Changes to a helical minibinder against a Reinekea blandensis acetyltransferase

The starting design is a small helical binder that rests mainly on its N-terminus and its last helix. Its target is a Reinekea blandensis acetyltransferase, annotated as including ribosomal protein N-acetylases.

Target sequence: MTDSEKMTKNHAPTLCKLSTTDYPALFDFEQSNKNWFEQWVPPRPDSYQHYDSFCTQCDRLRAEMRDGRAGYFLGYLGDSLVGRFNLTTLQEGTADVGYRIGQAFTGRGLAFPFASLLVDEARTLGLKTLTASALKENIASSKTLQRLGFVQQNTVPEIVHINKKAMTLLAYQRSL

Starting binder: MTEEELEKVLREIAENGVERVREKIARNPELESAERLLDMMEESGGVSKEDVEKFGRFFRWAYFS

The two are predicted to dock like this:
């Protein structure tokens, strides 16, 4: 068995709410994937570059969760941190879905099972509508949203610039 | 940056304009994330009050995806 097959065979995907015990692994995750993520999203602020300031930002995210304003989850296969999975803008039965997956876990079909768990969390919260966005140029992200039952909205596409490249941000929605 | 901080920055831009928000950033390093948002807004072609609503979805996506 390859190390990848052993990892996936031995562990089911799980989502866990962000806690202080996750901070070292999450910091390492953000550092090691920085260049990978920046191909598709703007850079994190400088506070992410130093562990103490990173922990302060995480503490503020956890406070938002305690206040019922967001859900910030981490996806794990066993002890391996796969990605971040978020419900934000919780208002009137609606939330926005966002996630990112570490480079080592891309191309393995893992976005769908973990994002499905995030949709389950949204159902548990009693939400009725989910929104999401994806770059038109990132085909894998759009396909994952479609598999999750999201439907592209009939709105004027938003042109954005990432690394000085013009890209198209598409809006998606699904009912629960 | 938290969702509450993002909303505060977007409101400040809508009410007082980009230049005023950059002045606040210069006096308060804690608002470094706001400077990055303004840079992203300029890179995307929007820096006016009217652009704030148009880019709100982009900024939320950028920070929470």
């Amino acid at each position: 068995m390859t190390d990848s097959e052993k990892m996936t065979k031995n562990h089911a995907p799980t989502l866990c709410k962000l806690s202080t015990t996750d901070y070292p692994a999450l910091f390492d995750f953000e550092q090691s994937n920085k260049n990978w993520f920046e191909q598709w999203v703007p850079p994190r602020p400088d506070s992410y570059q130093h562990y103490d300031s990173f922990c302060t930002q995480c503490d503020r995210l956890r406070a938002e969760m305690r206040d019922g304003r967001a859900g910030y989850f981490l996806g794990y296969l066993g002890d391996s941190l796969v990605g971040r999975f978020n419900l934000t803008t919780l208002q009137e039965g609606t939330a926005d879905v966002g996630y990112r997956i570490g480079q080592a876990f891309t191309g393995r079909g893992l976005a769908f099972p973990f994002a499905s768990l995030l949709v389950d969390e949204a159902r548990t919260l009693g939400l009725k509508t989910l929104t999401a966005s994806a770059l038109k140029e990132n085909i894998a992200s759009s396909k994952t949203l479609q598999r999750l039952g999201f439907v592209q909205q009939n709105t004027v596409p938003e042109i954005v610039h990432i690394n000085k490249k013009a890209m198209t941000l598409l809006a998606y929605q699904r009912s629960l | 940056m938290t969702e509450e901080e993002l909303e505060k920055v977007l409101r400040e831009i809508a009410e007082n304009g980009v230049e005023r928000v950059r002045e606040k950033i210069a006096r308060n390093p804690e608002l470094e994330s706001a400077e990055r948002l303004l840079d992203m807004m300029e890179e995307s072609g929007g820096v006016s009050k009217e652009d704030v609503e148009k880019f709100g979805r982009f900024f939320r996506w950028a920070y929470f995806s």

The binder's first few residues lie against the target helix bearing Arg60, Leu61 and Glu64. Its last helix runs across the target's strands, with binder Trp61 among target Val41, Leu135, Ile162 and Leu169, and binder Phe64 against target Tyr72 and Thr88. Every structure and effect described here is computed, with outcomes taken from a prediction model's rating of the interface rather than from measurement. Changes always refer to binder residues.

The first variant changes Glu3 to Asn and Glu32 to Lys, and is predicted to improve binding. In the first helix, Glu3 sat close to target Glu64; Asn removes that like charge, keeps the contacts with target Thr88 and the Thr89 backbone, and adds a backbone hydrogen bond to target Tyr72. In the third helix, Glu32 lay against target Asp46, whereas Lys finds no regular partner. Less repulsion plausibly explains the gain, though neither change is tested alone. This becomes the working design.

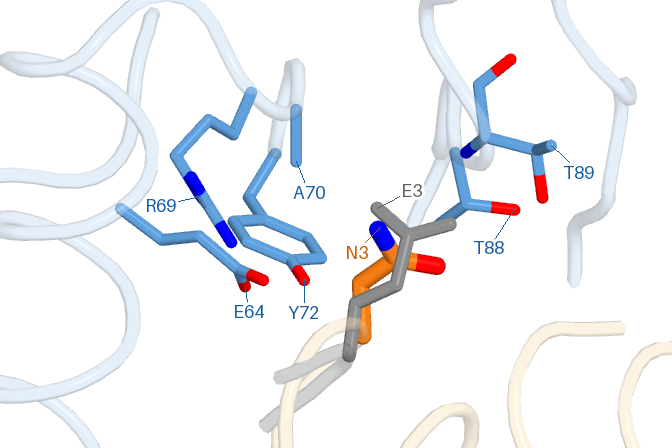
Glu3 to Asn near target Glu64, Tyr72, Thr88 and Thr89, with the old side chain gray, the new one orange and target residues blue. Only one of the repeated predictions is pictured each time, with dashes for its possible hydrogen bonds; only those that persist from model to model count as bonds in the text.

Changing Thr2 to Arg and Lys32 to Tyr lowers predicted affinity, and the binder can no longer be placed reliably. Thr2 packed against target Arg60 and Leu61, so an arginine here might bring like charges together. Lys32 had no lasting contact to lose.

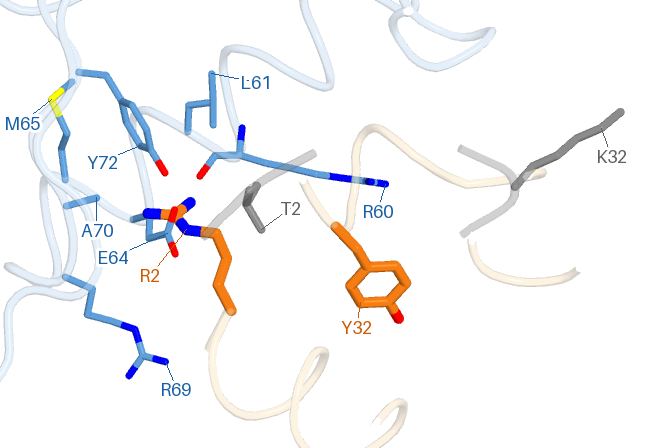
Thr2 to Arg and Lys32 to Tyr, overlaid on the earlier pose near target Arg60, Leu61 and Glu64.

Met1 to Lys with Thr2 to Val is predicted to impair binding severely, leaving the pose uncertain. Met1 only grazed target Gln57 and Leu61. Valine is about the size of Thr2 but lacks its hydroxyl, which could matter at the start of a helix, although the contacts do not explain so large a loss.

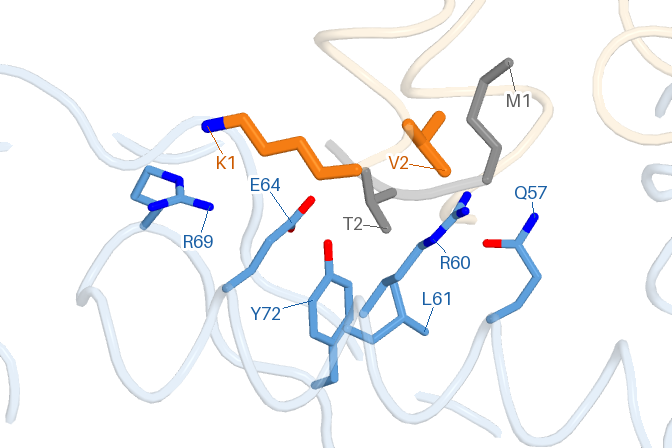
Met1 to Lys and Thr2 to Val beside target Gln57, Arg60 and Leu61.

The next variant changes Phe58 to Tyr, Arg60 to Asp and Ser65 to Arg, and is far inferior by the score. No dependable pose emerges. Binder Arg60 hydrogen-bonded to target Thr89 and lay against target Asp96, where an aspartate would probably be repelled. Tyr58 also brings a hydroxyl to a nonpolar contact with target Val160 and Leu169, and Arg65 adds positive charge where the serine's backbone bonded to target Arg100.

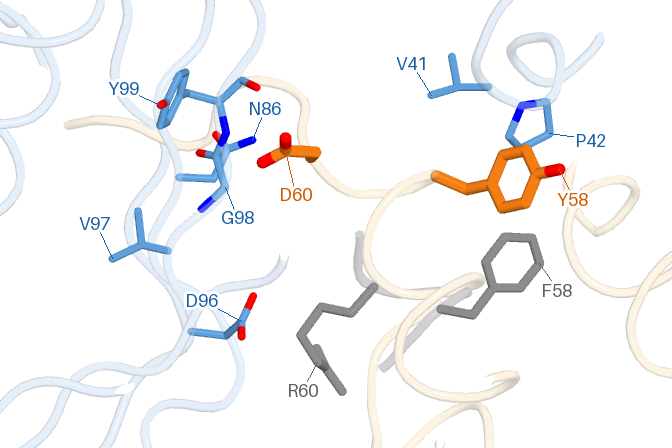
Arg60 to Asp and Phe58 to Tyr, overlaid on the earlier pose with target Val41, Pro42, Asn86 and Asp96.

Asn3 to Arg together with Gly46 to Asp is predicted to be strongly deleterious, with no clear placement of the binder. Asn3 fitted among target Glu64, Tyr72, Thr88 and Thr89, perhaps too tight a space for arginine. Gly46 makes no persistent contact, but replacing a loop glycine can strain the binder's own fold.

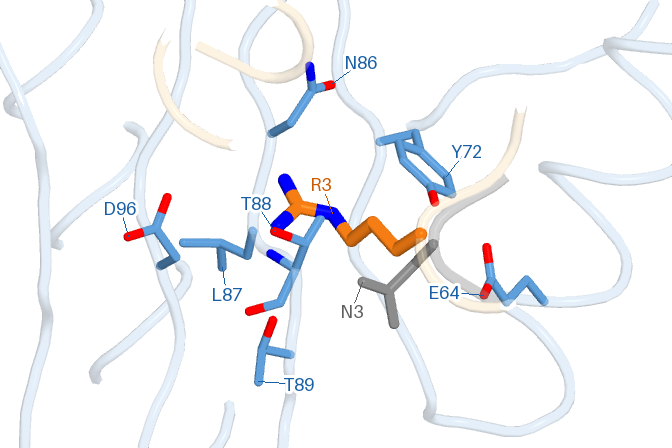
Asn3 to Arg, overlaid on the earlier pose among target Glu64, Tyr72, Thr88 and Thr89.

With Glu43 to Ile and Phe64 to His, predicted affinity is much lower and the pose is unresolved. Glu43, in the third helix, merely brushed target His161. Phe64 packed against target Tyr72 and Thr88, and a smaller, more polar ring may fill that site less well.

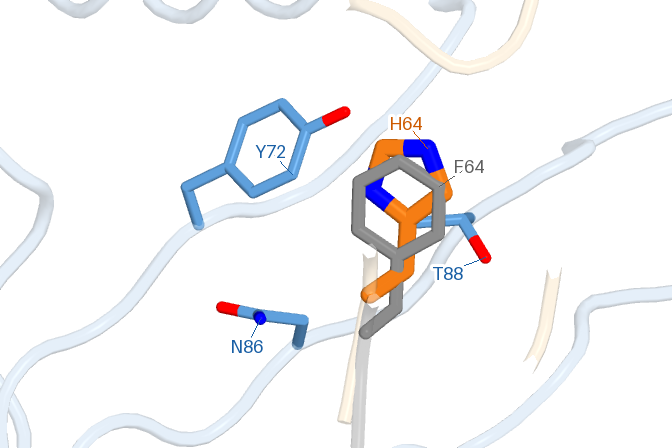
Phe64 to His beside target Tyr72, Asn86 and Thr88.

Changing Thr2 to Asn, Phe58 to Met and Phe64 to Tyr is predicted to diminish binding greatly. The model settles on no trustworthy arrangement. All three original residues packed against the target: Thr2 on its helix, Phe58 on its Val160 and Leu169, and Phe64 on its Tyr72 and Thr88. Methionine gives up a flat ring and tyrosine adds a hydroxyl to accommodate, but their effects cannot be separated.

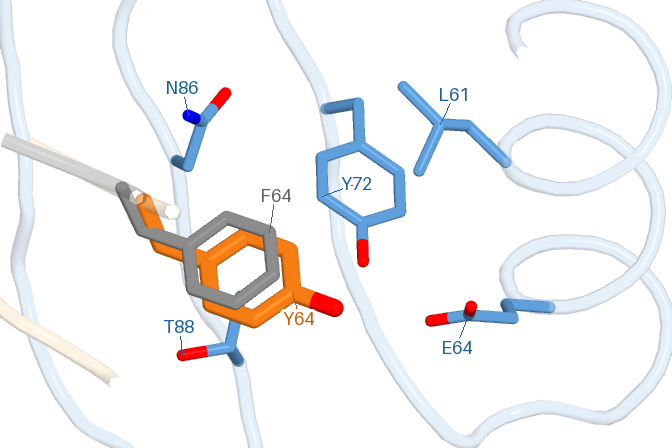
Phe64 to Tyr near target Leu61, Tyr72, Asn86 and Thr88.

Arg22 to Tyr, Lys32 to Glu and Ser48 to Pro together are predicted to boost binding greatly. The binder shifts, and none of the old side chains had a stable contact to give up. Tyr22, in the second helix, now hydrogen-bonds to target Glu158 and packs on target Val160, using both its hydroxyl and its ring. Neighboring Glu19 and Glu23 reach target Ile159 and His161, respectively. The restored Glu32 forms a salt bridge with target Arg60, a different neighbor from the acidic one it had at the start. Pro48 stays off the interface in a loop.

Meanwhile, binder Thr2 leaves the target helix and Asn3 loses its bond to target Glu64. The new contacts appear to outweigh these losses, though credit belongs to the changes as a set. All three are carried into the working design.

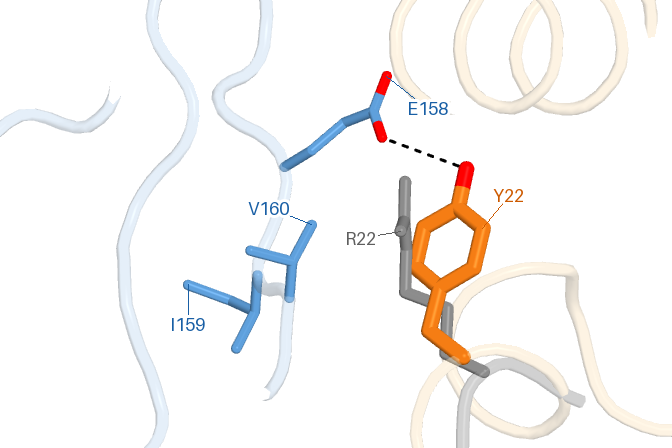
Arg22 to Tyr beside target Glu158, Ile159 and Val160, with the old binder overlaid on the new pose.

Arg57 to Leu with Tyr63 to Asp gives a much lower predicted affinity and no convincing pose. Both lie in the last helix. Leucine cannot reproduce Arg57's salt bridge to target Glu158, and aspartate lacks the ring of Tyr63, which packed on target Pro45 while its backbone bonded to target Arg44.

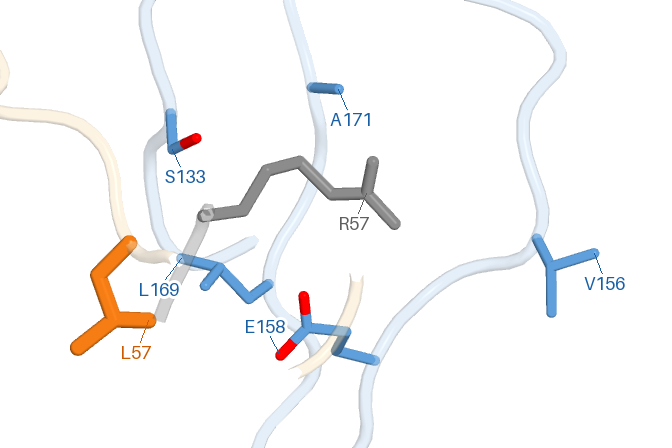
Arg57 to Leu, overlaid on the earlier pose near target Ser133, Glu158 and Leu169.

Changing Glu19 to Phe, Glu32 to Gly and Arg60 to Pro is predicted to be highly deleterious, and the binder's position becomes uncertain. The new side chains cannot make Glu19's hydrogen bond to the target Ile159 backbone, Glu32's salt bridge to target Arg60, or binder Arg60's salt bridge to target Asp96. Glycine and proline may also destabilize their helices.

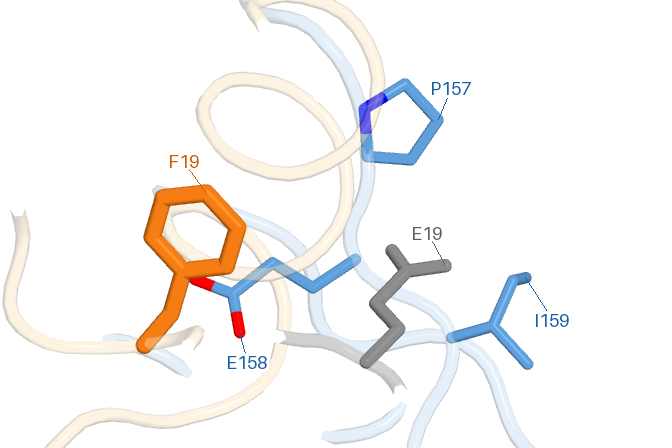
Glu19 to Phe, overlaid on the earlier pose beside target Pro157, Glu158 and Ile159.

The variant with Glu30 to Leu, Arg57 to Glu and Phe64 to Ala scores far below the working design. Glu30, in the middle loop, hydrogen-bonded to target Asp46 and Ser47; in the shifted pose, leucine only skims target Gln57 and Arg60. Glu57 puts a like charge beside target Glu158 in place of a salt bridge. Ala64 keeps target Thr88 and the backbone bond to target Asn86 but loses target Tyr72 and Tyr99. Any of these could contribute.

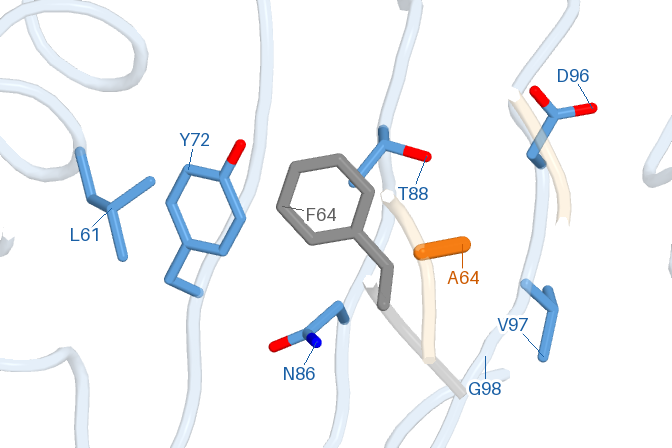
Phe64 to Ala near target Tyr72, Asn86 and Thr88.

Leu31 to Lys and Glu50 to Tyr are together predicted to impair binding sharply. Leu31, in the third helix, packed on target Arg60, and lysine loses that contact, possibly through repulsion. Glu50 was only at the fringe of target Val156, and tyrosine gains nothing there. Binder Glu19 and Glu23 also lose their hold on target Ile159 and His161.

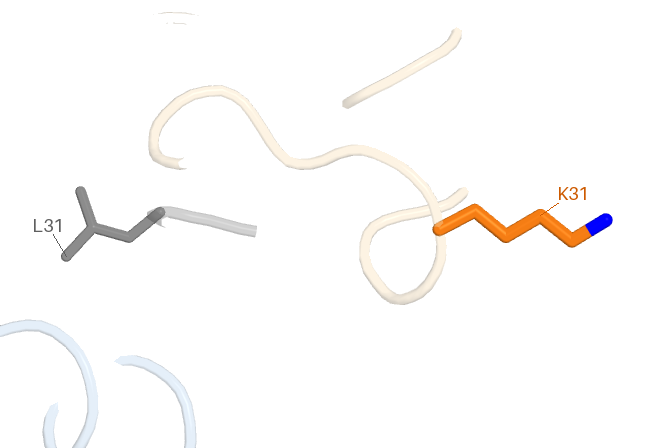
Leu31 to Lys, with the old binder overlaid on the new pose and no target residue near enough to draw.

Changing Arg27 to Gln and Phe64 to Leu is predicted to diminish binding. Arg27, in the middle loop, packed on target Pro43 and Pro45, bonded to the target Arg44 backbone and paired with target Asp46. The shorter, neutral glutamine keeps none of this, and binder Asn28 also lets go of that target loop. Leu64 retains target Asn86 and Thr88 but loses target Tyr72 and Tyr99. New contacts from binder Ser65 apparently do not compensate.

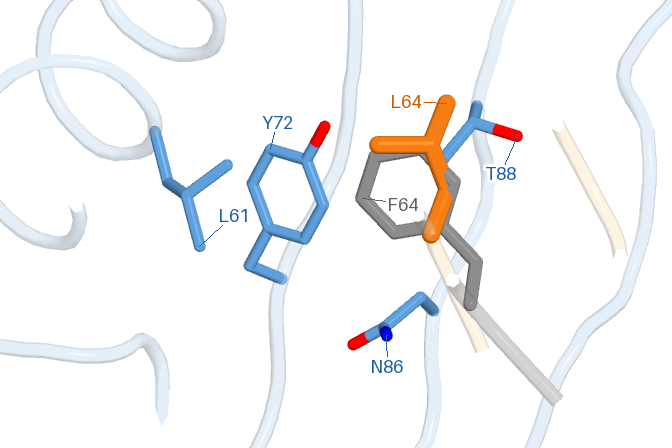
Phe64 to Leu beside target Leu61, Tyr72, Asn86 and Thr88.

Predicted affinity falls steeply with Leu31 to Glu and Glu32 to Arg. Both positions lose target Arg60, and binder Tyr22 loses its hydrogen bond to target Glu158. Arg32 would face a like charge, while moving the acid to position 31 does not recover the salt bridge. Since neither Lys nor Glu holds the contact there, position 31 seems to suit a nonpolar side chain.

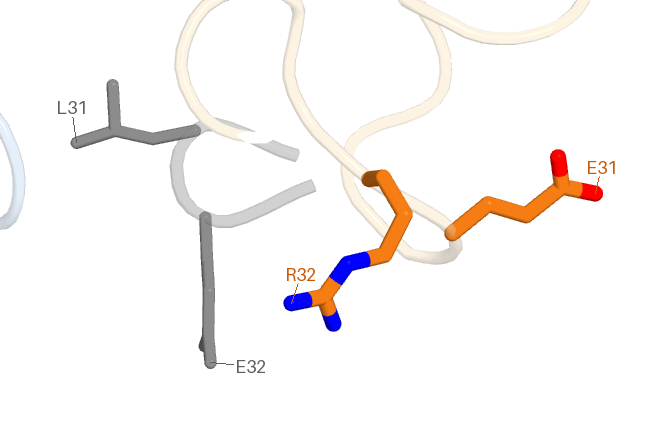
Leu31 to Glu and Glu32 to Arg, with the old binder overlaid on the new pose and no target residue within drawing range.

Glu19 to Trp, Phe64 to Ser and Ser65 to His make a variant that is greatly inferior by the score. Trp19 trades the hydrogen bond to target Ile159 for packing on target Val160, and Ser64 loses target Tyr72 and Tyr99. His65 gains packing on target Val41, Gly98 and Tyr99, but the pose shifts and binder Tyr22 leaves target Glu158 and Val160. The added packing seems a poor exchange for those contacts.

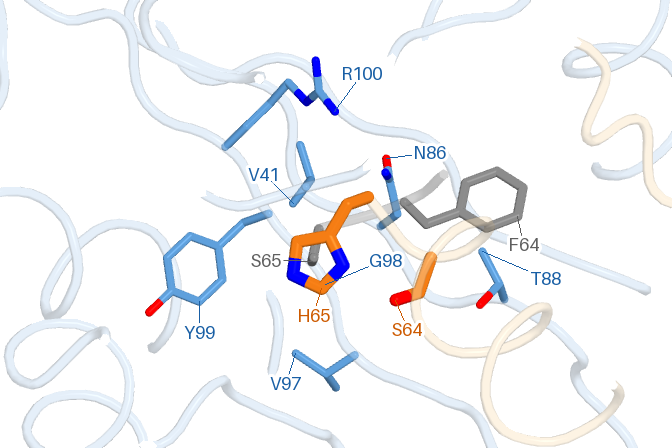
Phe64 to Ser and Ser65 to His among target Val41, Asn86, Thr88, Tyr99 and Arg100.

Changing Lys54 to Ala, Trp61 to Asp and Ser65 to Asp is predicted to weaken binding drastically, with no reliable complex. Trp61 filled a largely hydrophobic pocket lined by target Val41, Pro42, Leu135, Val160, Ile162 and Leu169, and a small charged group there is a likely liability. Ala54 also removes the side chain that lay against target Glu158, and Asp65 adds charge at the terminus beside target Arg100.

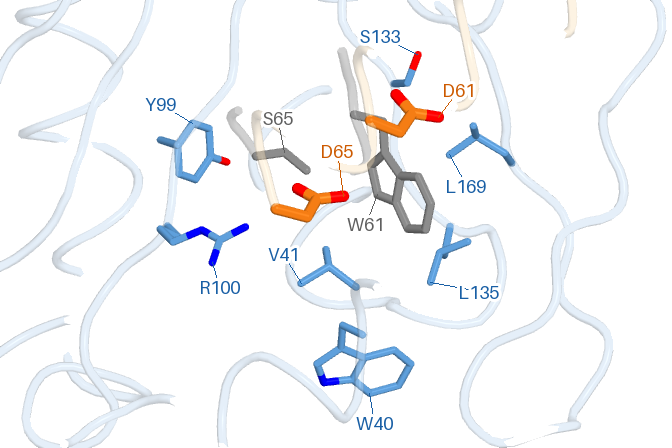
Trp61 to Asp and Ser65 to Asp, overlaid on the earlier pose near target Val41, Arg100, Leu135 and Leu169.

Pro29 to Val with Ser65 to Tyr is predicted to be very deleterious, leaving the binding mode in doubt. Pro29 hardly reached target Pro45 but may shape the middle loop. Ser65 bonded to target Arg100 through its backbone, and tyrosine may be too bulky there. The contacts alone do not settle the cause.

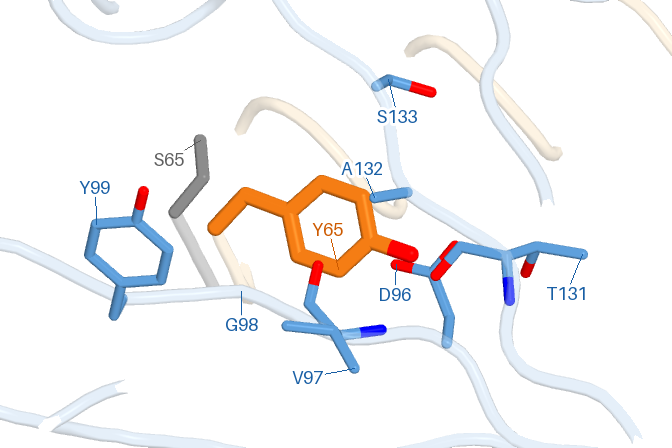
Ser65 to Tyr, overlaid on the earlier pose near target Asp96, Gly98, Tyr99 and Ser133.

The best design overall carries Glu3 to Asn, Arg22 to Tyr and Ser48 to Pro, with position 32 back at Glu. Its modelled interface is confident, and its predicted affinity is far higher than the starting design's.

Final binder: MTNEELEKVLREIAENGVERVYEKIARNPELESAERLLDMMEESGGVPKEDVEKFGRFFRWAYFS

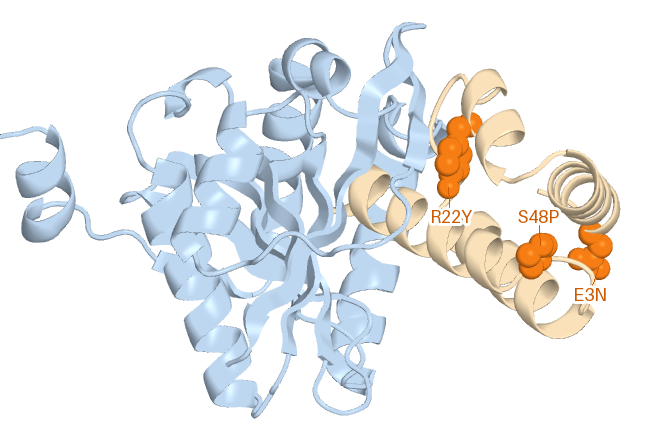
The final complex, with the target pale blue, the binder pale orange and side chains that differ from the start as orange spheres.

For this target, the predictions favor a last helix with Trp61 in the hydrophobic pocket, Phe58 on target Val160 and Phe64 against target Tyr72 and Thr88, ending in a small residue at 65. They favor arginines at binder positions 57 and 60, opposite target Glu158 and Asp96. On the second helix, Tyr22 and Glu19 suit the target strand from Glu158 to Val160. In the middle of the binder, Arg27 and Glu30 grip the target's Pro43 to Ser47 stretch, while nonpolar Leu31 and acidic Glu32 meet target Arg60.

Because changes always came in groups, these individual preferences are inferences. With that caution, the predictions argue against facing the target's charges with like charges, putting charge at binder position 31 or 61, replacing Phe64, enlarging Ser65, and placing glycine or proline within the contacting helices.